Recognition of a Bradyrhizobium metallo-hydrolase by a helical minibinder

The surface covered by the binder lay mostly across the strands of an MBL fold metallo-hydrolase from an unclassified Bradyrhizobium. It presented aromatic and aliphatic side chains, bordered by loops, to a 69-residue minibinder with two helices. All structures and binding effects described here were computed rather than measured, and may be mistaken.

Target sequence: MRPIFNPSLVNGRCGDPTVYVETLFEKHSLLFDVGEIASLSARKIQRVDQIFVSHAHIDHFVGFDHLLRLLVGHEKTVQLYGPAGFAERVFHKLQAYRWNLVENYPCDLVFAVSELETQNSMSTTRFRLRRAFAAEPLVSRQTLAGVLSDEPCQPRSSNTARPALLLRCARRRM

Starting binder: HRPLSPPDLRALLDLAKPLQEVIEKHDKEYRREARRNGGGGSAEIDRRVEREMKEDLVEMLDDVMRRLN

Modelled complex:
């Protein structure tokens, strides 16, 4: 069987490492990292319902504002996934703009942002347009020992991240 | 459609490194082929390298997504 997924490099081999993945029936699309996405059509962006951000560095997340602008006005939930501390970074991006009179918008845009707290637990925070993207923590699915917290756990201390800019420079054609 | 478990989310977030390694591998192949071609690339080399890179990415995504479904 041919693969059910059709990936494309949004920025080619030498640009931001952003992978757009279409499903077989094109009803759902995935995005791995949100770098520059201006080359994706509005239709392709509007089909994105799951986003995986590996690191919250600028070239892995700079395209979020473009995506946000295209999705406002749609009744849609987008699931974002990222490392520990990711929900706070999404909150700061959303709060960089003023959201006046949004409680009356006919369509509510929702970001459900999940972060990996430990290898066995994650937490989800919801941000919705009609509440001006105020944080709405959800109950974490954890072991019984950790079920009592709605707040994200401490970030992982691993220092293995590589700057995407350095990786991008190493990949440029010369 | 089931919710992601923490191990499933870990596997998906960990794809960033293998994806980068695939891109680096094919960039290296492009540079090697360009050196053989007198230091210049060509549309033919570029198209072949990009096709091979997409095939590797599809295989990687298929493997991970089968485990999640």
């Amino acid at each position: 069987m041919r693969p059910i997924f059709n990936p494309s490099l949004v920025n080619g081999r030498c640009g931001d490492p952003t992978v757009y993945v279409e499903t077989l029936f094109e009803k759902h699309s995935l995005l791995f990292d949100v770098g520059e996405i201006a080359s994706l059509s509005a239709r392709k962006i509007q089909r994105v319902d799951q986003i995986f951000v590996s690191h919250a560095h600028i070239d892995h997340f700079v395209g979020f504002d473009h995506l946000l602008r295209l999705l406002v006005g749609h009744e849609k939930t987008v699931q974002l996934y990222g490392p520990a501390g990711f929900a706070e970074r999404v909150f700061h991006k959303l709060q960089a703009y003023r959201w006046n009179l949004v409680e009356n918008y006919p369509c509510d845009l929702v970001f459900a942002v999940s972060e990996l707290e430990t290898q066995n637990s994650m937490s989800t925070t919801r941000f919705r347009l009609r509440r001006a993207f105020a944080a709405e923590p959800l109950v974490s699915r954890q072991t019984l020992a950790g079920v009592l917290s709605d707040e994200p756990c401490q970030p992982r201390s691993s220092n293995t991240a590589r700057p995407a800019l350095l990786l991008r420079c190493a990949r440029r054609r010369m | 459609h089931r919710p992601l478990s923490p191990p499933d989310l870990r596997a998906l977030l960990d794809l960033a490194k293998p994806l980068q390694e695939v891109i680096e591998k094919h960039d290296k192949e492009y540079r090697r082929e360009a050196r053989r071609n007198g230091g210049g690339g060509s549309a033919e080399i570029d198209r072949r390298v990009e096709r091979e890179m997409k095939e590797d990415l599809v295989e990687m995504l298929d493997d991970v997504m089968r485990r999640l479904n």

Each variant was built on and compared with the best design so far, called the parent sequence.

The first variant changed leucine 13 to aspartate and leucine 15 to arginine in the binder's first helix. Leu13 had rested against target Gly82 and Leu116, and Leu15 against target Phe32. With these replacements, engagement was predicted to be impaired, and they were dropped. No reliable binding arrangement emerged, plausibly because burying charges against nonpolar surface is costly.

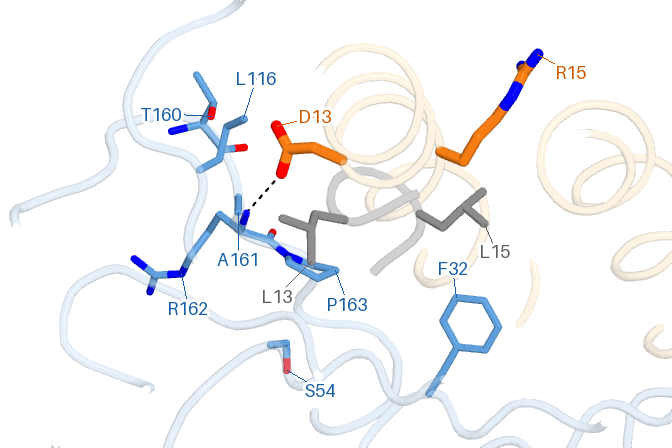
Leucine 13 to aspartate and leucine 15 to arginine near target Phe32, Ser54 and Leu116, with old side chains gray, new ones orange and target residues blue. Each close-up shows one of several predicted models, with close polar atoms joined by dashes; only those that persist from model to model count as bonds in the text.

The second variant changed leucine 12 to tryptophan, tyrosine 30 to phenylalanine, glycine 41 to phenylalanine and methionine 65 to histidine. Leu12 had touched target Phe32 and Phe52, Tyr30 target Arg13, and Met65 target Phe5, while Gly41 lay in a loop without lasting contact. Together the changes greatly increased predicted affinity, and this became the parent sequence. Trp12 now also reached target Phe5, and the other three positions gained no partners. The binder shifted, and its Asp27 formed a salt bridge with target Arg13. A broad indole spanning three phenylalanines may have helped, but its contribution was not isolated.

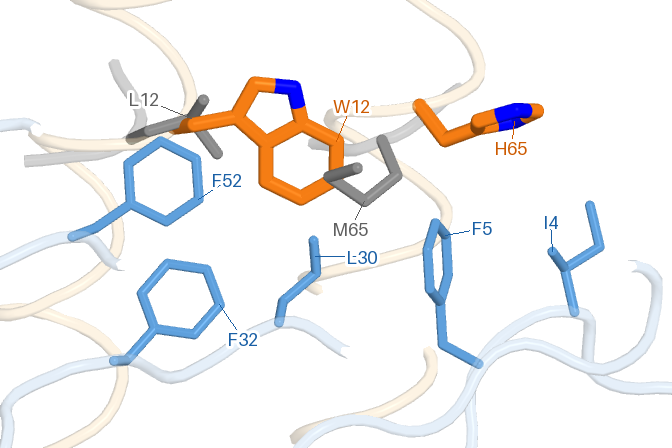
Leucine 12 to tryptophan and methionine 65 to histidine beside target Ile4, Phe5, Phe32 and Phe52.

Next came proline 6 to leucine, at the start of the first helix, where the proline had met target Asn120 and Ser121. This variant was expected to bind more tightly and was carried forward. Leu6 added target Met122, and binder His1 and Leu4 gained backbone hydrogen bonds to target Gln79 and Tyr81. The longer side chain probably helped seat the binder's amino terminus against that strand.

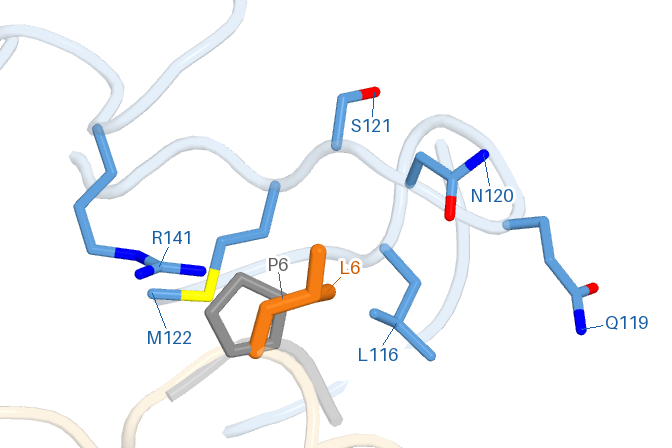
Proline 6 to leucine beside target Asn120, Ser121 and Met122.

The replacement of leucine 13 to methionine altered a side chain lying among target Phe52, Tyr81, Gly82 and Leu116. Predicted affinity was neither appreciably gained nor lost, and leucine stayed. Met13 kept all these partners except Leu116, suggesting that another flexible hydrophobic group of similar size could fill the site.

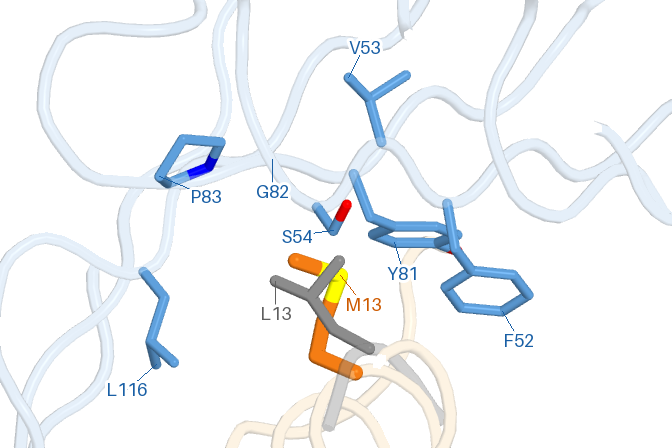
Leucine 13 to methionine among target Phe52, Tyr81, Gly82 and Leu116.

Farther along the helix, leucine 19 to tyrosine changed a residue that had leaned on target Phe32. The modelled grip was far looser than before, and the variant was discarded. Tyr19 touched target Val19 as well as Phe32, but binder Leu9, Arg10 and Leu13 lost their respective contacts with target Leu116, Gln119 and Gly82. The bulkier ring may have levered the earlier turns of the helix out of place.

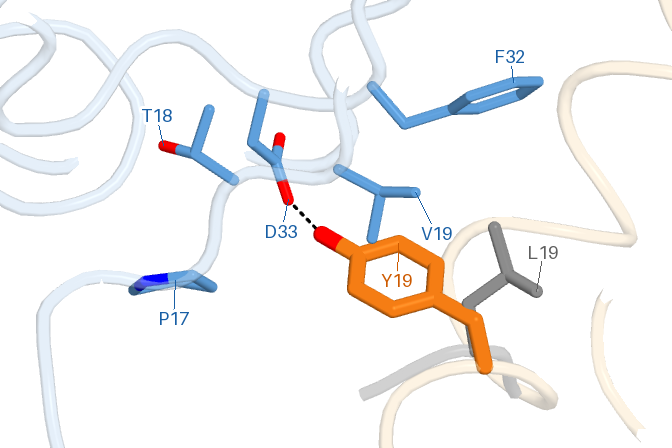
Leucine 19 to tyrosine near target Pro17, Val19 and Phe32.

The sixth variant combined arginine 10 to serine, tryptophan 12 to tyrosine, isoleucine 23 to glutamate and leucine 61 to valine. Arg10 had touched target Leu116 and Gln119, Trp12 the three phenylalanines, and Ile23 target Leu9 and Arg13. Leu61, on the second helix, had met target Phe5, Pro7, Val21 and Phe32. Engagement was predicted to be severely impaired, and the parent sequence stood. The binder could not be placed with confidence. Shrinking two central side chains and charging a third probably undermined the packing, though the blame could not be apportioned.

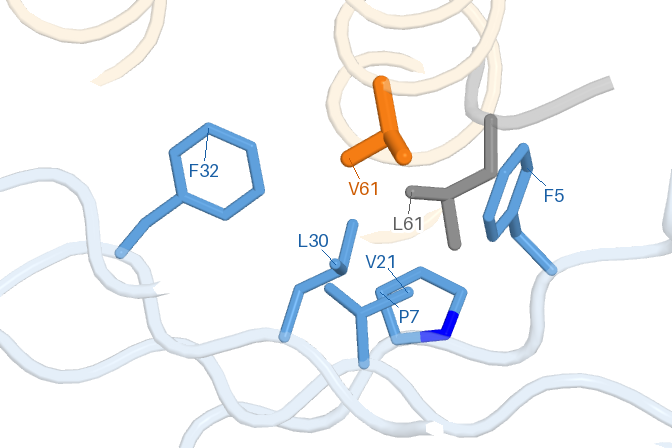
Leucine 61 to valine among target Phe5, Pro7, Val21 and Phe32.

Alanine 16 to leucine was paired with glutamate 59 to arginine. Ala16 had touched only target Ser54, and Glu59 had no persistent target partner. The pair increased computed affinity, and both were kept. Leu16 extended over target Phe32, Asp33, Phe52, Val53 and Ser54, while Arg59 remained unengaged. Fuller packing was one possible cause, but an indirect effect of the charge reversal could not be excluded.

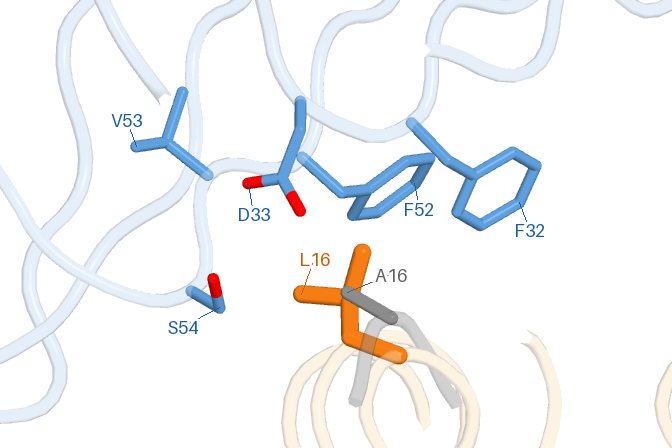
Alanine 16 to leucine against target Phe32, Asp33, Phe52, Val53 and Ser54.

At the binder's amino terminus, histidine 1 to serine replaced a residue that had touched target Thr77 and made a backbone hydrogen bond to target Gln79. The variant was expected to bind about as tightly as the parent sequence, which was retained. Ser1 lost the Thr77 contact but kept the hydrogen bond, so the imidazole seemed dispensable.

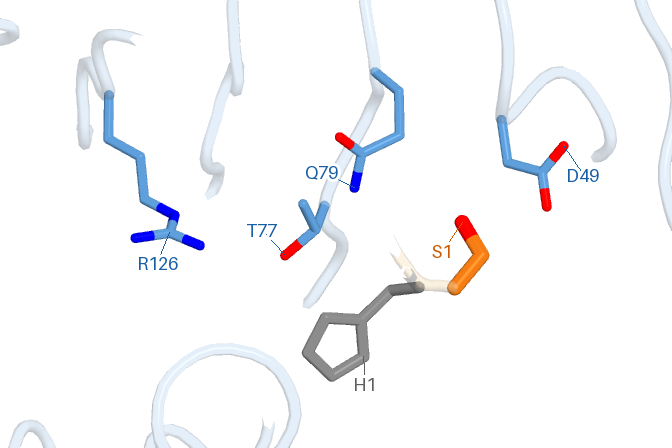
Histidine 1 to serine near target Asp49, Thr77 and Gln79.

The ninth variant changed leucine 9 to alanine and leucine 57 to phenylalanine. Binder Leu9 had lain against target Tyr81 and Met122, and Leu57 against target Pro7. As a result, predicted affinity was gained, and both replacements entered the parent sequence. Ala9 kept only the Tyr81 contact, whereas Phe57 spanned target Pro7 and Val19. Either less crowding beneath the first helix or longer reach from the second could have been responsible.

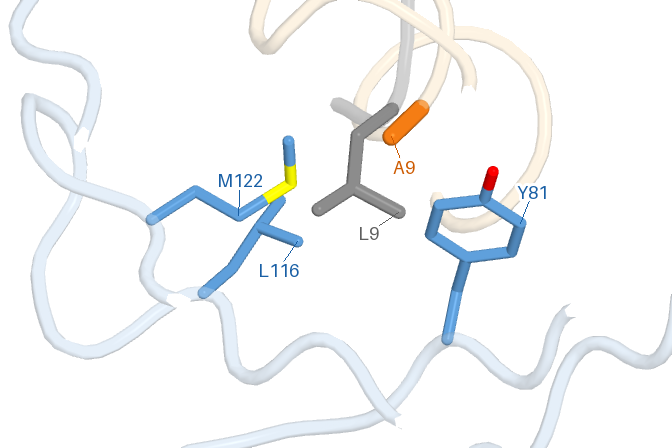
Leucine 9 to alanine beside target Tyr81, Leu116 and Met122.

Leucine 16 to glycine was then combined with histidine 26 to tyrosine. Leu16 had covered the patch around target Phe32 and Phe52, while His26 had grazed target Arg13. The modelled grip was scarcely tighter or looser, and neither change was adopted. Gly16 only brushed target Ser54, Tyr26 remained marginal, and binder Leu13 traded target Tyr81 for Val53. That adjustment may have compensated, but the result cast doubt on any need for bulk at position 16.

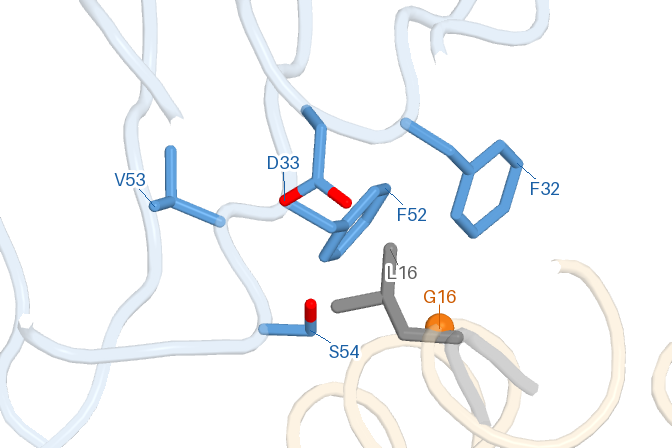
Leucine 16 to glycine beside target Phe32, Phe52 and Ser54.

The eleventh variant changed leucine 13 to valine and leucine 61 to glutamine. Leu13 had occupied the site around target Phe52 and Tyr81, and Leu61 the one formed by target Phe5, Pro7, Val21 and Phe32. Predicted engagement was greatly impaired, and the pair was rejected. Val13 no longer reached target Tyr81 or Gly82. Gln61 made a hydrogen bond to the backbone of target Pro3, but of its former partners kept only Phe5. The polar bond apparently could not repay the packing lost across both helices.

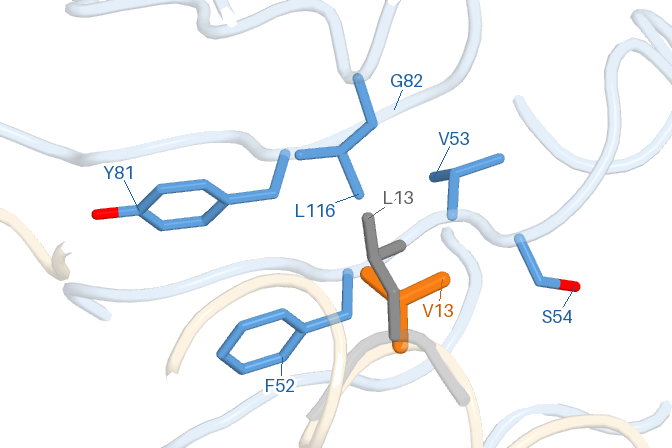
Leucine 13 to valine among target Phe52, Tyr81, Gly82 and Leu116.

Serine 5 to asparagine accompanied phenylalanine 57 to leucine. Ser5 had skimmed target Met122 and Gln142, and Phe57 had rested on target Pro7 and Val19. The variant was expected to bind roughly as tightly and was not taken forward. Asn5 stayed peripheral, Leu57 lost target Val19, and binder Val58 picked up target Pro3. The ring thus seemed inessential, which hinted, without proof, that Ala9 had contributed to the earlier gain.

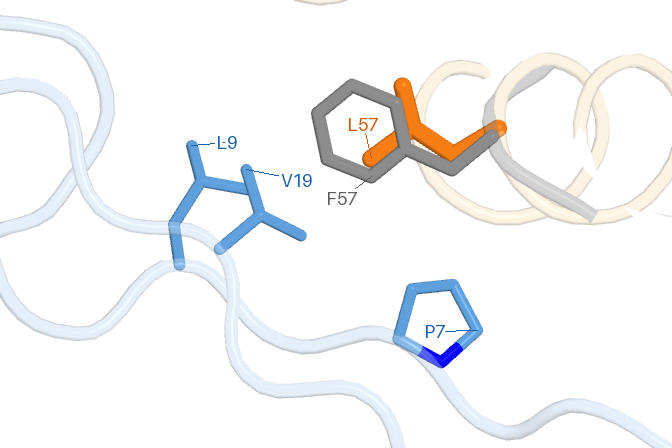
Phenylalanine 57 to leucine near target Pro7, Leu9 and Val19.

The next variant changed leucine 6 to isoleucine and glutamate 50 to leucine. Leu6 had by then nestled among target Ser121, Met122, Gln142, Thr143 and Leu144, with a backbone hydrogen bond to Gln142. Glu50 had formed a salt bridge with target Arg13. Much predicted affinity was lost, and the parent sequence remained. The binder moved, neither new residue held a lasting contact, and its His1 left target His28, Asp49 and Gln50. Isoleucine's branching near the backbone, the loss of a polar partner for Arg13, or both might have dislodged it.

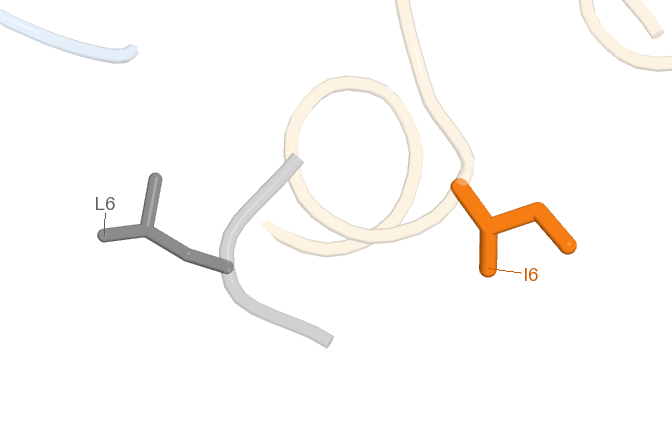
Leucine 6 to isoleucine, with the old binder superimposed on the new placement and no target residue near enough to draw.

Another variant combined arginine 10 to glutamine, leucine 16 to glycine, arginine 36 to glutamate and glutamate 50 to asparagine. Arg10 had touched target Leu116 and Gln119, Leu16 the target's Phe32 patch, and Glu50 target Arg13, while Arg36 had no regular partner. The computed grip was essentially unchanged, and the variant was set aside. Gln10 kept both contacts, Gly16 gave up nearly all its packing, and Asn50 made a hydrogen bond to target Arg13. A neutral polar group could apparently stand in for that salt bridge.

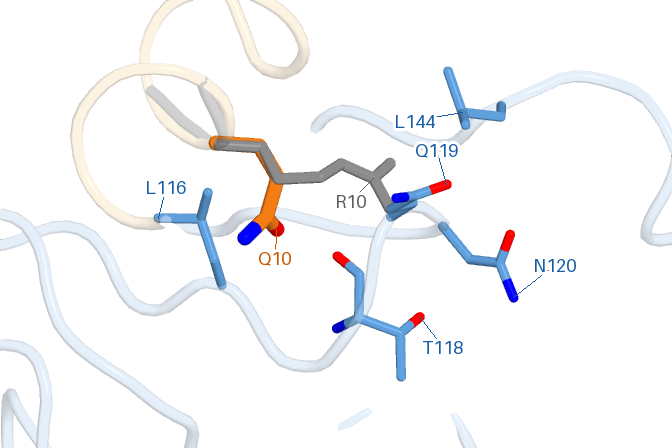
Arginine 10 to glutamine beside target Leu116 and Gln119.

The fifteenth variant joined histidine 1 to glycine and phenylalanine 41 to tyrosine with arginine 10 to glutamine and leucine 16 to glycine. His1 had lain against target His28, Asp49 and Gln50, Phe41 had no steady partner, and Arg10 and Leu16 sat as before. Engagement was predicted to be largely preserved, and the parent sequence was kept. Gly1 made backbone hydrogen bonds with target Thr77 and Gln79, and binder Arg2 gained one to target Gln50, perhaps offsetting the missing ring. Gln10 retained target Leu116, while Gly16 and Tyr41 made little or no contact.

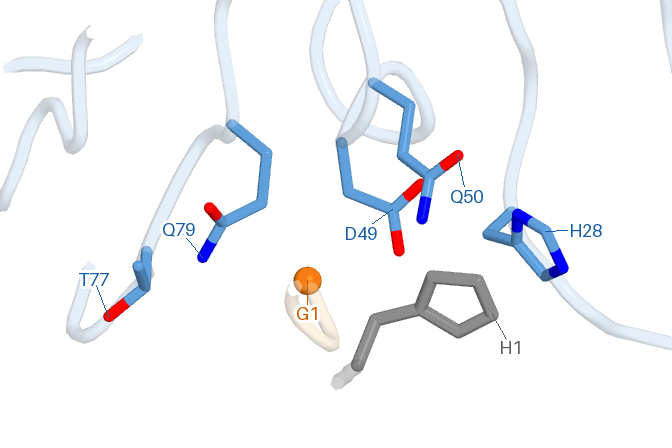
Histidine 1 to glycine near target His28, Asp49, Gln50, Thr77 and Gln79.

The sixteenth variant changed arginine 10 to valine, and leucine 16, aspartate 46 and glutamate 50 each to asparagine. Arg10 and Leu16 had occupied their sites by target Leu116 and Phe32, and both acids had formed salt bridges with target Arg13. The changes hardly altered predicted affinity and were not retained. Val10 still touched target Leu116, Asn16 made a hydrogen bond to the backbone of target Phe52, and Asn46 and Asn50 both hydrogen-bonded to target Arg13. These polar contacts probably substituted for those removed.

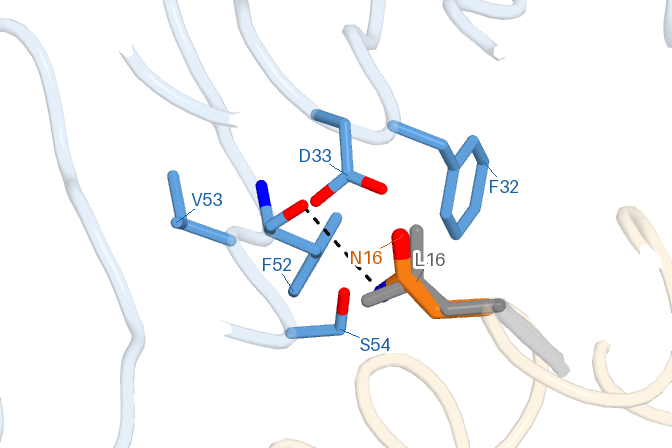
Leucine 16 to asparagine beside target Phe32, Phe52 and Ser54.

The best design overall was the ninth variant: HRPLSLPDARAWLDLLKPLQEVIEKHDKEFRREARRNGGGFSAEIDRRVEREMKEDFVRMLDDVHRRLN

It carried Leu6, Ala9, Trp12, Leu16, Phe30, Phe41, Phe57, Arg59 and His65. Its interface was modelled with confidence, and it was predicted to bind far better than the starting binder.

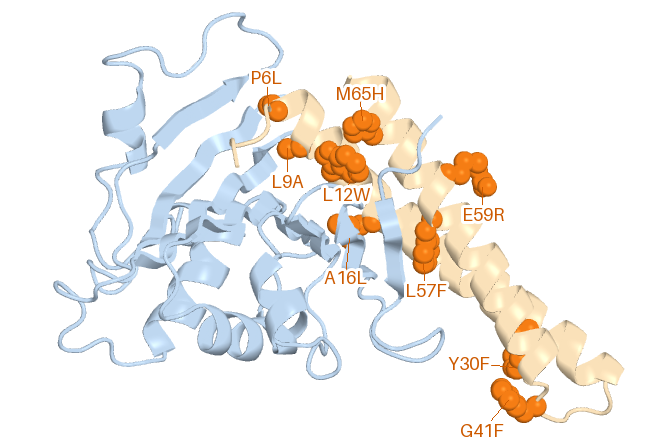
The final complex, with the target pale blue, the binder pale orange and side chains that differ from the start as orange spheres.

Taken together, the predictions favored a hydrophobic face laid across target Phe5, Phe32, Phe52 and Tyr81. On the binder, this meant tryptophan at 12, leucine or methionine at 13, and leucine at 19 and 61. Leucine at 6, the only gain traced to a single replacement, anchored one end near target Met122. At the other end, binder positions 27, 46 and 50 offered acids to target Arg13, with asparagine acceptable at the latter two. Binder positions 1, 10, 16 and 57 tolerated alternatives, and alanine sufficed at 9. The predictions disfavored tyrosine at 19 and, on evidence from combined replacements only, charges at 13, 15 and 23, smaller or more polar residues at 12, 13 and 61, and isoleucine at 6 together with leucine at 50.